# Substitutions in a nanobody against a DUF2750 protein

The target is a DUF2750 domain-containing protein, possibly just one domain of it.

Target sequence: MNSYKSIDELITSLSLLDQGEWIYVNLNSWNSYPENTEFYYIPWDYIQNLNDNEIYLDEEDMEMPLVVKELNLRGWMLVSSLTYIAQNKTSGGYDNKWFIDEVNYYREYDTFRT

Starting nanobody (VHH) sequence: QVQLQESGGGLVQAGGSLRLSCAASGSISGITYMGWYRQAPGKQREFVAISLKDFPIYAGSVKGRFTISRDNAKNTVYLQMNSLEPEDTAVYYCNVGIGLRRYWGQGTQVTVSA

The two are predicted to dock like this:
């Protein structure tokens, strides 16, 4: 289980992460203060290897690590979805505003901006 | 309750081509991605390609040589492998994401001889 303290840190780490796993965030933090949101990489295999006393059920009955319960984390984006957004950036640096807008588009419309 | 049927592996000379197929059936409503991973002897399983709906993501080592595609009506993912190299020799695994859960095929052997 890993955490990332910024959008830039997350993006630079994407190639090391399993493309079929999810990134988790506090959704209130993302919706209100996306530049200050922490990102959590919690592999399914990590969760499945926890003991019963090390898990809790979230509001959707998903098994989550008890150690992150106070963070109120929810599944946010597939690693592959973030990789697709990052790979379609043209040359030049990322604008965090652009990345946030692309993520919010994907989350709202369940597809990428064309 | 999810079944993955893989096919298309085999023995081929370097520079040759193969096409892998994987059909998903059972409780498969809500597929988020379909893709391929591979594992060579003595190595960790590695990402090859994911089709996120119809948006492809490739590992750098296969980009330009491999093409992932889907037939959404048949819930089938394909991997067209061209310009095969001995380093592509591995067991190739179908992988499907449904919600936060991940499902794996039994694997199909691909062997590329010099």
């Amino acid at each position: 289980m890993n955490s990332y303290k910024s959008i830039d840190e997350l993006i630079t780490s994407l190639s090391l992460l399993d493309q079929g796993e999810w990134i988790y965030v506090n959704l209130n933090s993302w919706n209100s203060y996306p530049e200050n949101t922490e990102f959590y990489y919690i592999p399914w295999d990590y969760i499945q290897n926890l003991n019963d006393n090390e898990i809790y059920l979230d509001e959707e009955d998903m098994e989550m690590p008890l150690v992150v319960k106070e963070l109120n984390l929810r599944g946010w984006m597939l690693v592959s979805s973030l990789t697709y957004i990052a790979q379609n950036k043209t040359s030049g640096g990322y604008d965090n505003k652009w990345f946030i807008d692309e993520v919010n588009y994907y989350r709202e419309y369940d597809t990428f901006r064309t | 309750q999810v079944q993955l049927q893989e096919s298309g592996g085999g023995l081929v000379q370097a520079g040759g081509s193969l096409r892998l197929s994987c059909a998903a059936s059972g409780s498969i409503s809500g597929i988020t991605y379909m893709g391929w991973y591979r594992q060579a002897p003595g190595k960790q399983r590695e990402f090859v390609a994911i089709s996120l709906k119809d948006f492809p993501i490739y590992a750098g080592s296969v980009k330009g040589r491999f093409t992932i595609s889907r037939d959404n009506a048949k819930n089938t993912v394909y991997l067209q492998m061209n310009s095969l190299e001995p380093e592509d020799t591995a067991v190739y695994y179908c992988n499907v994401g449904i919600g936060l859960r991940r499902y794996w095929g039994q694997g199909t052997q691909v062997t590329v001889s010099a």

The site spans a loop from D18 to E21, strand residues including W22, Y24 and M62, a helical face around S80 and Y84, and a loop from D110 to F112. Numbering runs sequentially along each chain, without an antibody scheme, and every substitution is in the nanobody. All structures and binding changes here are computed, and none has been checked by measurement.

## Round 1: I to A at position 50

Is this variant predicted to bind worse than the starting design? No, they are comparable. In CDR2, I50 rests against target Q19, while the shorter alanine makes no lasting contact. Nanobody Y33 now reaches Q19, which may compensate. The substitution is not kept.

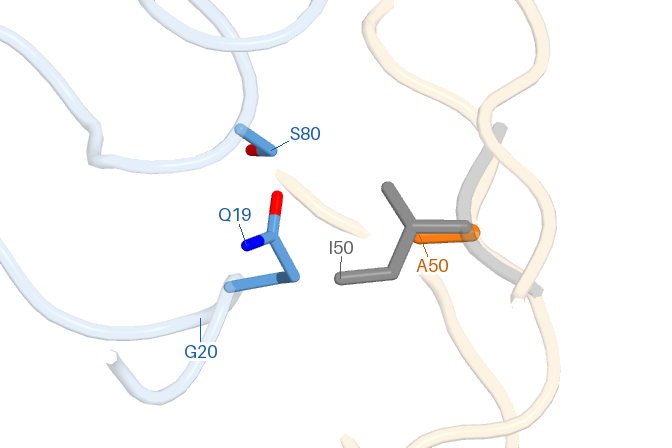
I to A at position 50 near target Q19, G20 and S80, with the old side chain gray, the new one orange and target residues blue. Throughout, dashed lines are the polar contacts of just the one model drawn; the text follows the consensus of the predictions, so the two can differ.

## Round 2: Y to I at position 33 and L to I at position 52

What does this pair mean for binding? Predicted binding is greatly reduced, and no reliable complex emerges. Originally, Y33 in CDR1 covers target G20 and L78, and L52 in CDR2 meets target S81 and F112. Isoleucine branches close to the backbone and may fit either place poorly, but the two effects cannot be separated. Both are dropped.

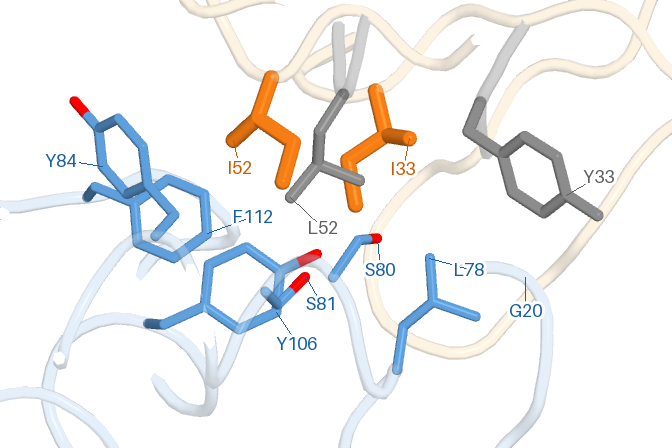
Y to I at position 33 and L to I at position 52, with target G20, L78, S81 and F112.

## Round 3: R to S at position 102

Gain, loss or no change from serine here? A large predicted loss, with no dependable binding arrangement. R102 in CDR3 forms salt bridges with target D18 and E21 and lies against G20. Short, neutral serine presumably cannot engage this acidic loop. Arginine stays.

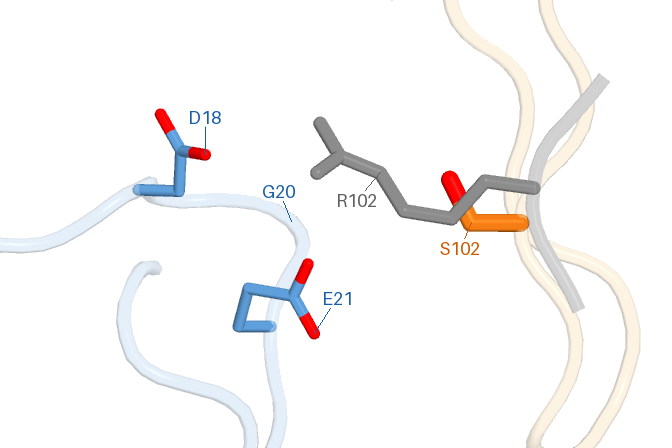
R to S at position 102, with target D18, G20 and E21.

## Round 4: I to L at position 57

How should leucine here affect complex formation? It is predicted to favor it. In CDR2, I57 contacts target S80 and Y84, whereas leucine contacts Q19, S80 and T83. Nanobody I50 also gains target S80, while L52 loses S81. Branching farther from the backbone may seat the side chain better between loop and helix. This becomes the best design so far.

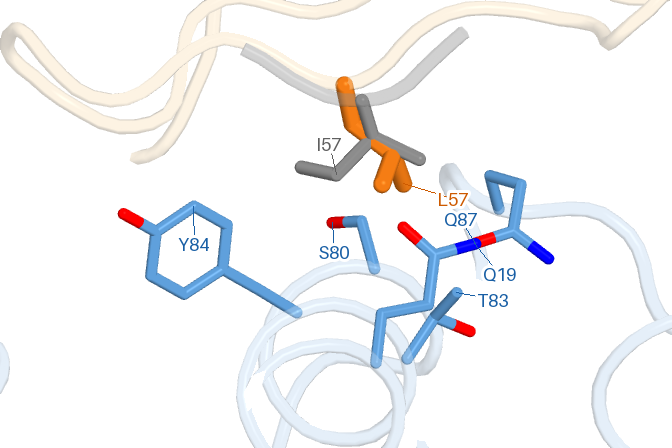
I to L at position 57, with target Q19, S80, T83 and Y84.

## Round 5: R to H at position 102

If the best design so far acquires histidine here, which way would binding move? Sharply downward, most likely. Histidine preserves arginine's hydrogen bond to the target G20 backbone and its packing with G20, E21 and W44. However, a hydrogen bond to E21 replaces the salt bridges to D18 and E21, and nanobody L100 loses target Y24. Histidine is shorter and mostly uncharged, suggesting that charge and reach matter. It is discarded.

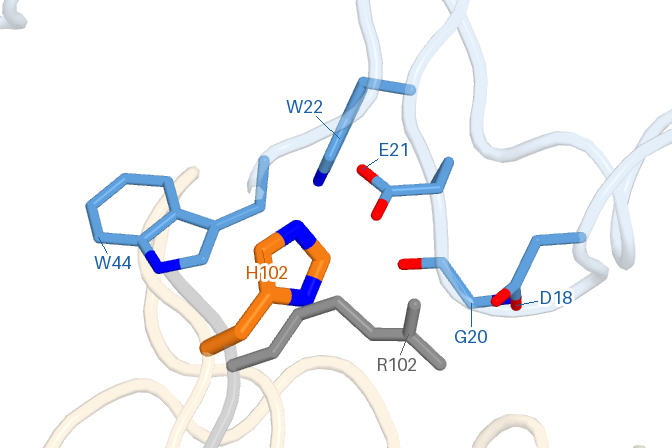
R to H at position 102, with target D18, G20, E21 and W44.

## Round 6: T to V at position 32

Is the valine variant expected to bind worse than the best design so far? No, about equally well. T32 in CDR1 only grazes target W22 and L78. Valine, similar in size but nonpolar, settles against both, apparently adding too little to matter. Threonine stays.

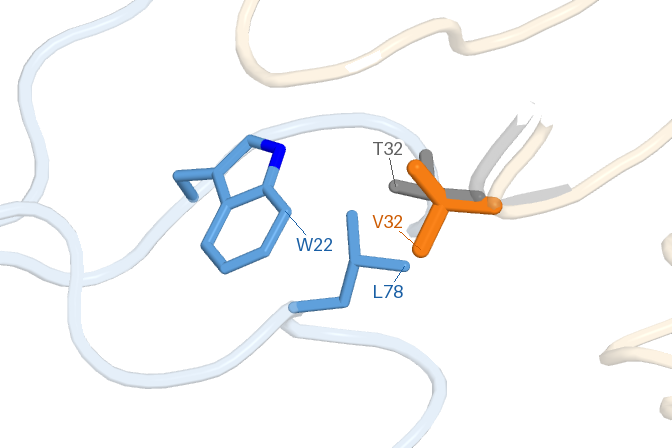
T to V at position 32, with target W22 and L78.

## Round 7: F to Y at position 55 and R to I at position 102

What is the binding consequence of these two substitutions? Modelled binding falls steeply, and the nanobody cannot be placed with confidence. Beforehand, F55 in CDR2 lies against target Y84 and F112, and R102 pairs with target D18 and E21. Given rounds 3 and 5, losing arginine could be explanation enough, though tyrosine's share is unknown. Neither is kept.

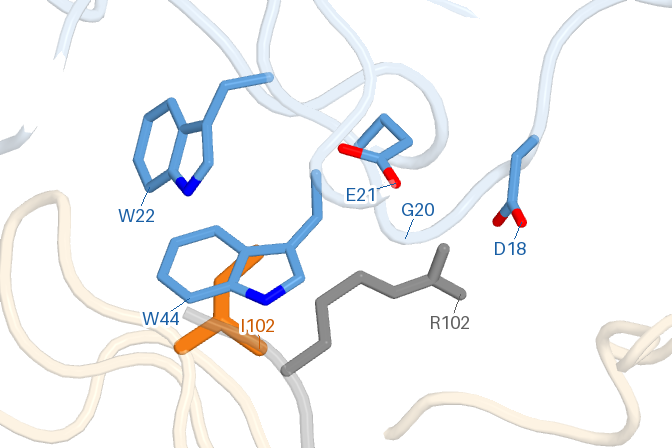
R to I at position 102, with target D18, G20, E21 and W44.

## Round 8: Y to H at position 33

Gain, loss or no change from this swap of rings? No change is predicted. Like tyrosine, histidine covers target G20 and L78 and hydrogen-bonds to the G20 backbone, so a smaller polar ring seems sufficient. Elsewhere, nanobody R45 gains a salt bridge to target D45 and L100 reaches target G75, while I50 loses target Q19. Tyrosine stays.

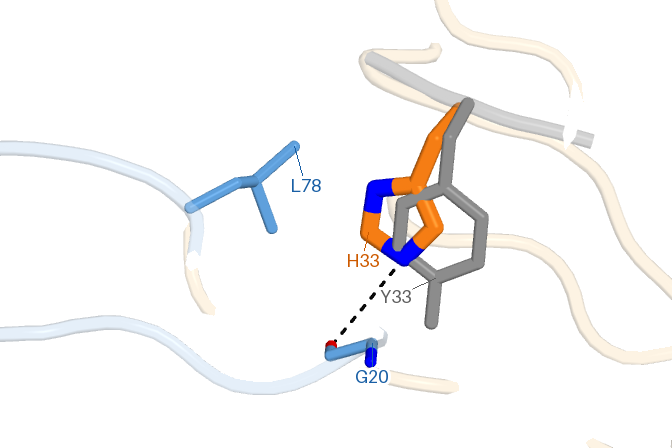
Y to H at position 33, with target G20 and L78.

## Round 9: P to V at position 56 and L to R at position 100

What should this pair do to complex formation? It is predicted to promote it. L100 in CDR3 sits against target W22, Y24 and M62. Arginine retains that packing and adds a hydrogen bond to Y24 and salt bridges to D58 and E60: its long stem suits the hydrophobic patch, and its charged tip the acidic rim.

P56 in CDR2 just brushes target Y84, and valine has no stable contact. Nearby, nanobody D54 gains a hydrogen bond to target T111 and F55 gains S80 and S81, while I50 and L52 lose contacts. Arginine is the likelier contributor, but removing proline may also help. Both enter the best design so far.

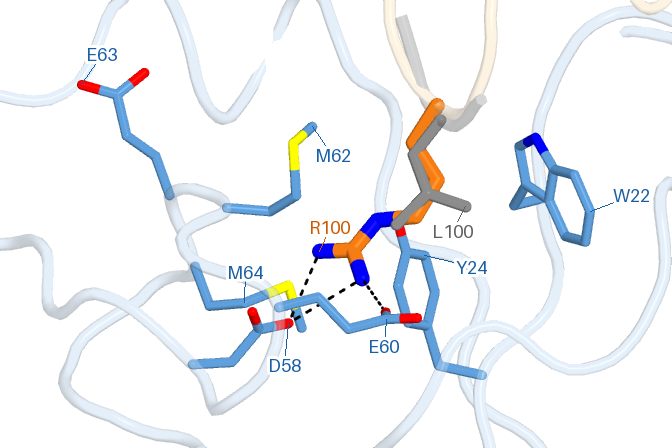
L to R at position 100, with target W22, Y24, D58, E60 and M62.

## Round 10: I to N at position 50 and R to A at position 102

Which way would binding move with these two substitutions? Far downward, by prediction. Asparagine trades isoleucine's packing on target S80 for a hydrogen bond to it. Alanine loses all of arginine's contacts, including the salt bridges to target D18 and E21, which probably dominates the result. Both are dropped.

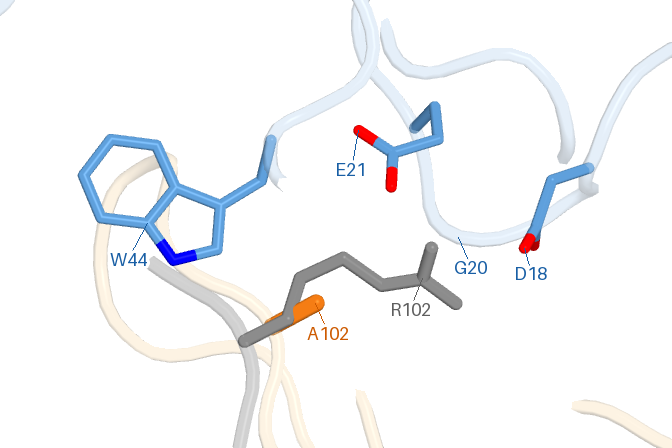
R to A at position 102, with target D18, G20, E21 and W44.

## Round 11: R to W at position 101

Is the tryptophan variant predicted to bind worse? No, the two are comparable. R101 in CDR3 leans on target W44 and M62, and tryptophan keeps only M62. This arginine has no salt bridge to lose, which may explain the tolerance. The substitution is not adopted.

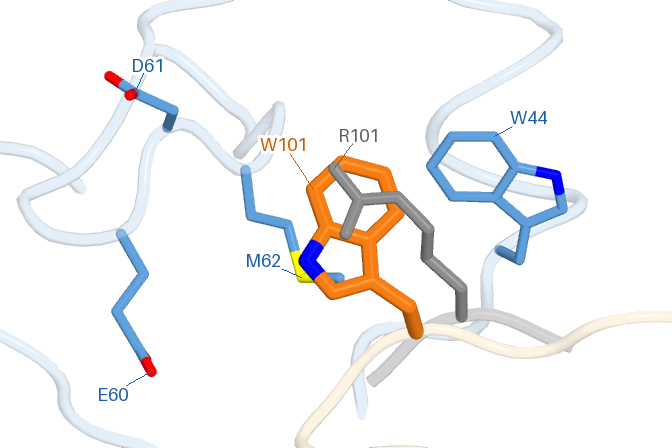
R to W at position 101, with target W44, E60, D61 and M62.

## Round 12: L to G at position 52 and V to T at position 56

What follows for binding from this CDR2 pair? Predicted binding is essentially unaltered. By now L52 only skims target L78, S80, S81 and Y106, and glycine makes no persistent contact. Threonine brushes target Y84, where valine had no firm partner. Neighboring contacts reshuffle, with nanobody K53 gaining a hydrogen bond to target Y106 and losing one to D110. Both positions seem peripheral, and neither substitution is kept.

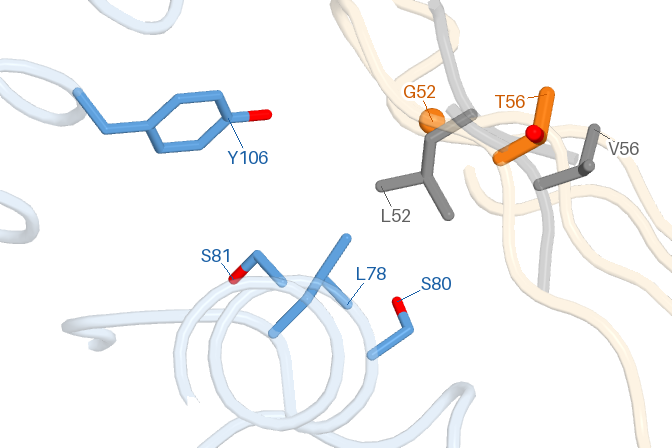
L to G at position 52 and V to T at position 56, with target L78, S80, S81 and Y106.

## Round 13: L to I at position 57

Gain, loss or no change from restoring isoleucine? No appreciable change is predicted. Isoleucine keeps target T83 and Y84 but gives up S80, and nanobody K53 loses its hydrogen bond and salt bridge to target D110. The contacts do not explain the tie. Leucine's advantage in round 4 may depend on the surrounding sequence, which has since changed. Leucine stays.

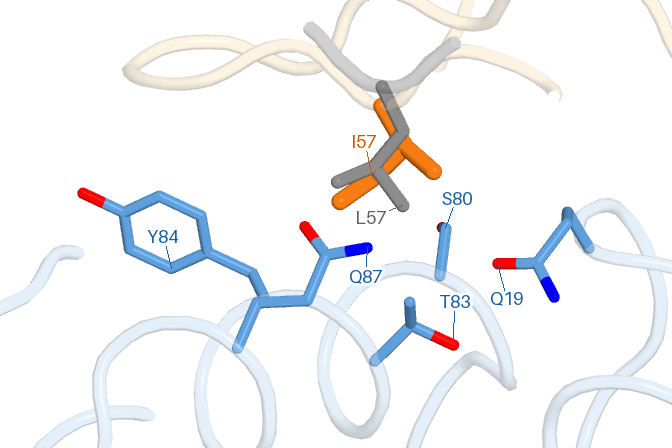
L to I at position 57, with target S80, T83 and Y84.

## Round 14: R to W at position 100 and R to M at position 102

How should these CDR3 substitutions affect complex formation? They are predicted to disfavor it strongly. Tryptophan contacts target W22, E60, M62 and G75 and hydrogen-bonds to E60, but loses Y24 and the salt bridges to D58 and E60. Methionine lies against target G20 and E21 without bridging to D18 or E21. Packing apparently cannot replace both charges, and the arginines stay.

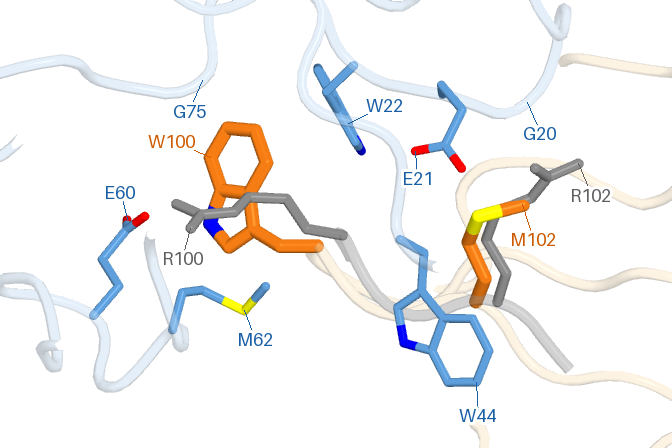
R to W at position 100 and R to M at position 102, with target G20, E21, W22, E60 and M62.

## Round 15: F to Y at position 55 and R to Q at position 102

If the best design so far takes on this pair, where would binding go? Downward, most likely. Tyrosine keeps phenylalanine's packing with target S80, S81, Y84 and F112 and adds hydrogen bonds to both serines. Glutamine hydrogen-bonds to target E21 and touches W44, but forms no salt bridges. These polar contacts may make the decline milder than in round 7, though neither substitution is tested alone. Both are dropped.

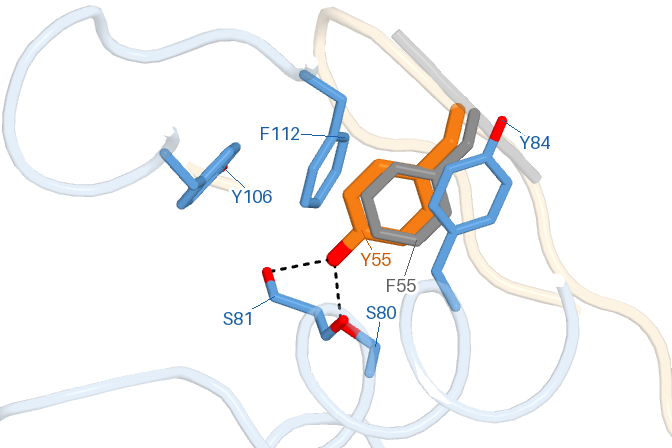
F to Y at position 55, with target S80, S81, Y84 and F112.

## Round 16: L to M at position 57 and R to W at position 100

Is this variant expected to bind worse than the best design so far? Yes, much worse. Methionine keeps leucine's contacts with target S80, T83 and Y84 and adds Q19. Tryptophan meets target W44 and M62 but gives up W22, Y24 and the salt bridges to D58 and E60, while nanobody R101 loses M62. Position 100 is the likelier cause, although methionine may contribute. Neither is kept.

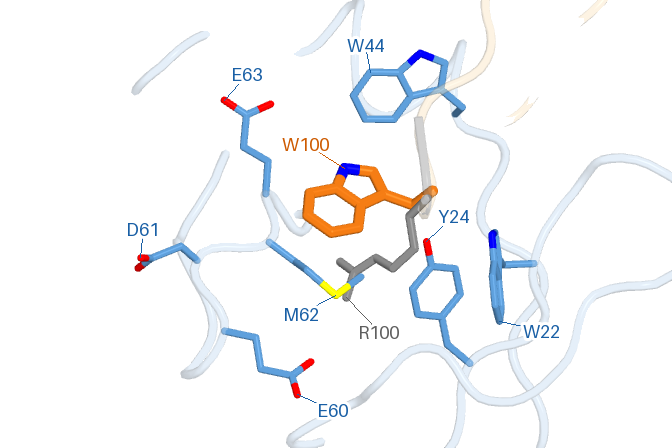
R to W at position 100, with target W22, Y24, W44, E60 and M62.

## Round 17: Y to W at position 33 and G to A at position 99

What does this pair mean for binding? Computed binding stays about level. Tryptophan still covers target G20 and L78 but lacks tyrosine's hydrogen bond to G20. In CDR3, alanine exchanges glycine's backbone hydrogen bond to target W22 for contact with M62. A new salt bridge from nanobody R101 to target E63 may offset those losses. Neither is adopted.

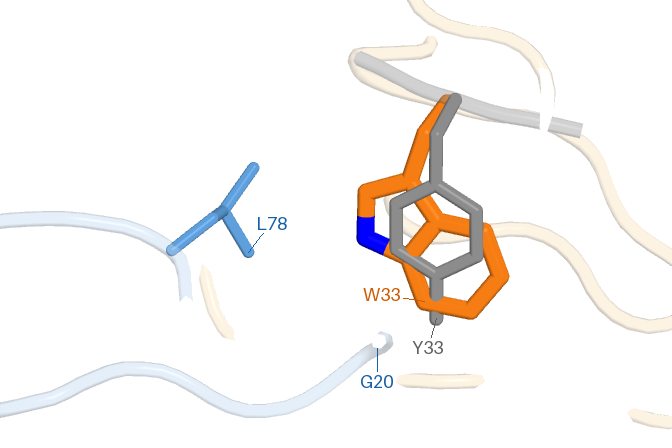
Y to W at position 33, with target G20 and L78.

## The resulting design

The best design overall comes from round 9 and carries P to V at position 56, I to L at position 57 and L to R at position 100. It is predicted to bind far better than the start, with a confidently modelled interface.

Final sequence: QVQLQESGGGLVQAGGSLRLSCAASGSISGITYMGWYRQAPGKQREFVAISLKDFVLYAGSVKGRFTISRDNAKNTVYLQMNSLEPEDTAVYYCNVGIGRRRYWGQGTQVTVSA

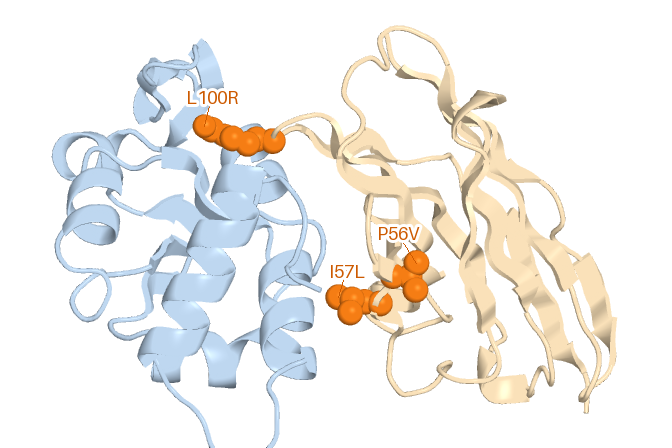
The final complex, with the target pale blue, the nanobody pale orange and side chains that differ from the start as orange spheres.

## What this target wants from a binder

The predictions favor long, positively charged side chains at two CDR3 positions. R102 pairs with target D18 and E21, and every variant replacing it fares worse. R100 appears to suit both the patch formed by target W22, Y24 and M62 and the acidic D58 and E60.

Against the target's helix, the models favor an aliphatic residue at position 57, with leucine at least matching isoleucine, alongside an aromatic ring at 55. A ring also appears to suit position 33, over target G20 and L78. Framework residues Y37 and F47 meet target D18 to G20, and K53 and D54 meet target D110 and T111, but none of the four is varied.

Positions 32, 50, 52, 56, 99 and 101 tolerate at least one replacement without predicted gain. The predictions argue against removing the charge at 102, against the combinations with tryptophan at 100, and against isoleucine at 33 and 52 together.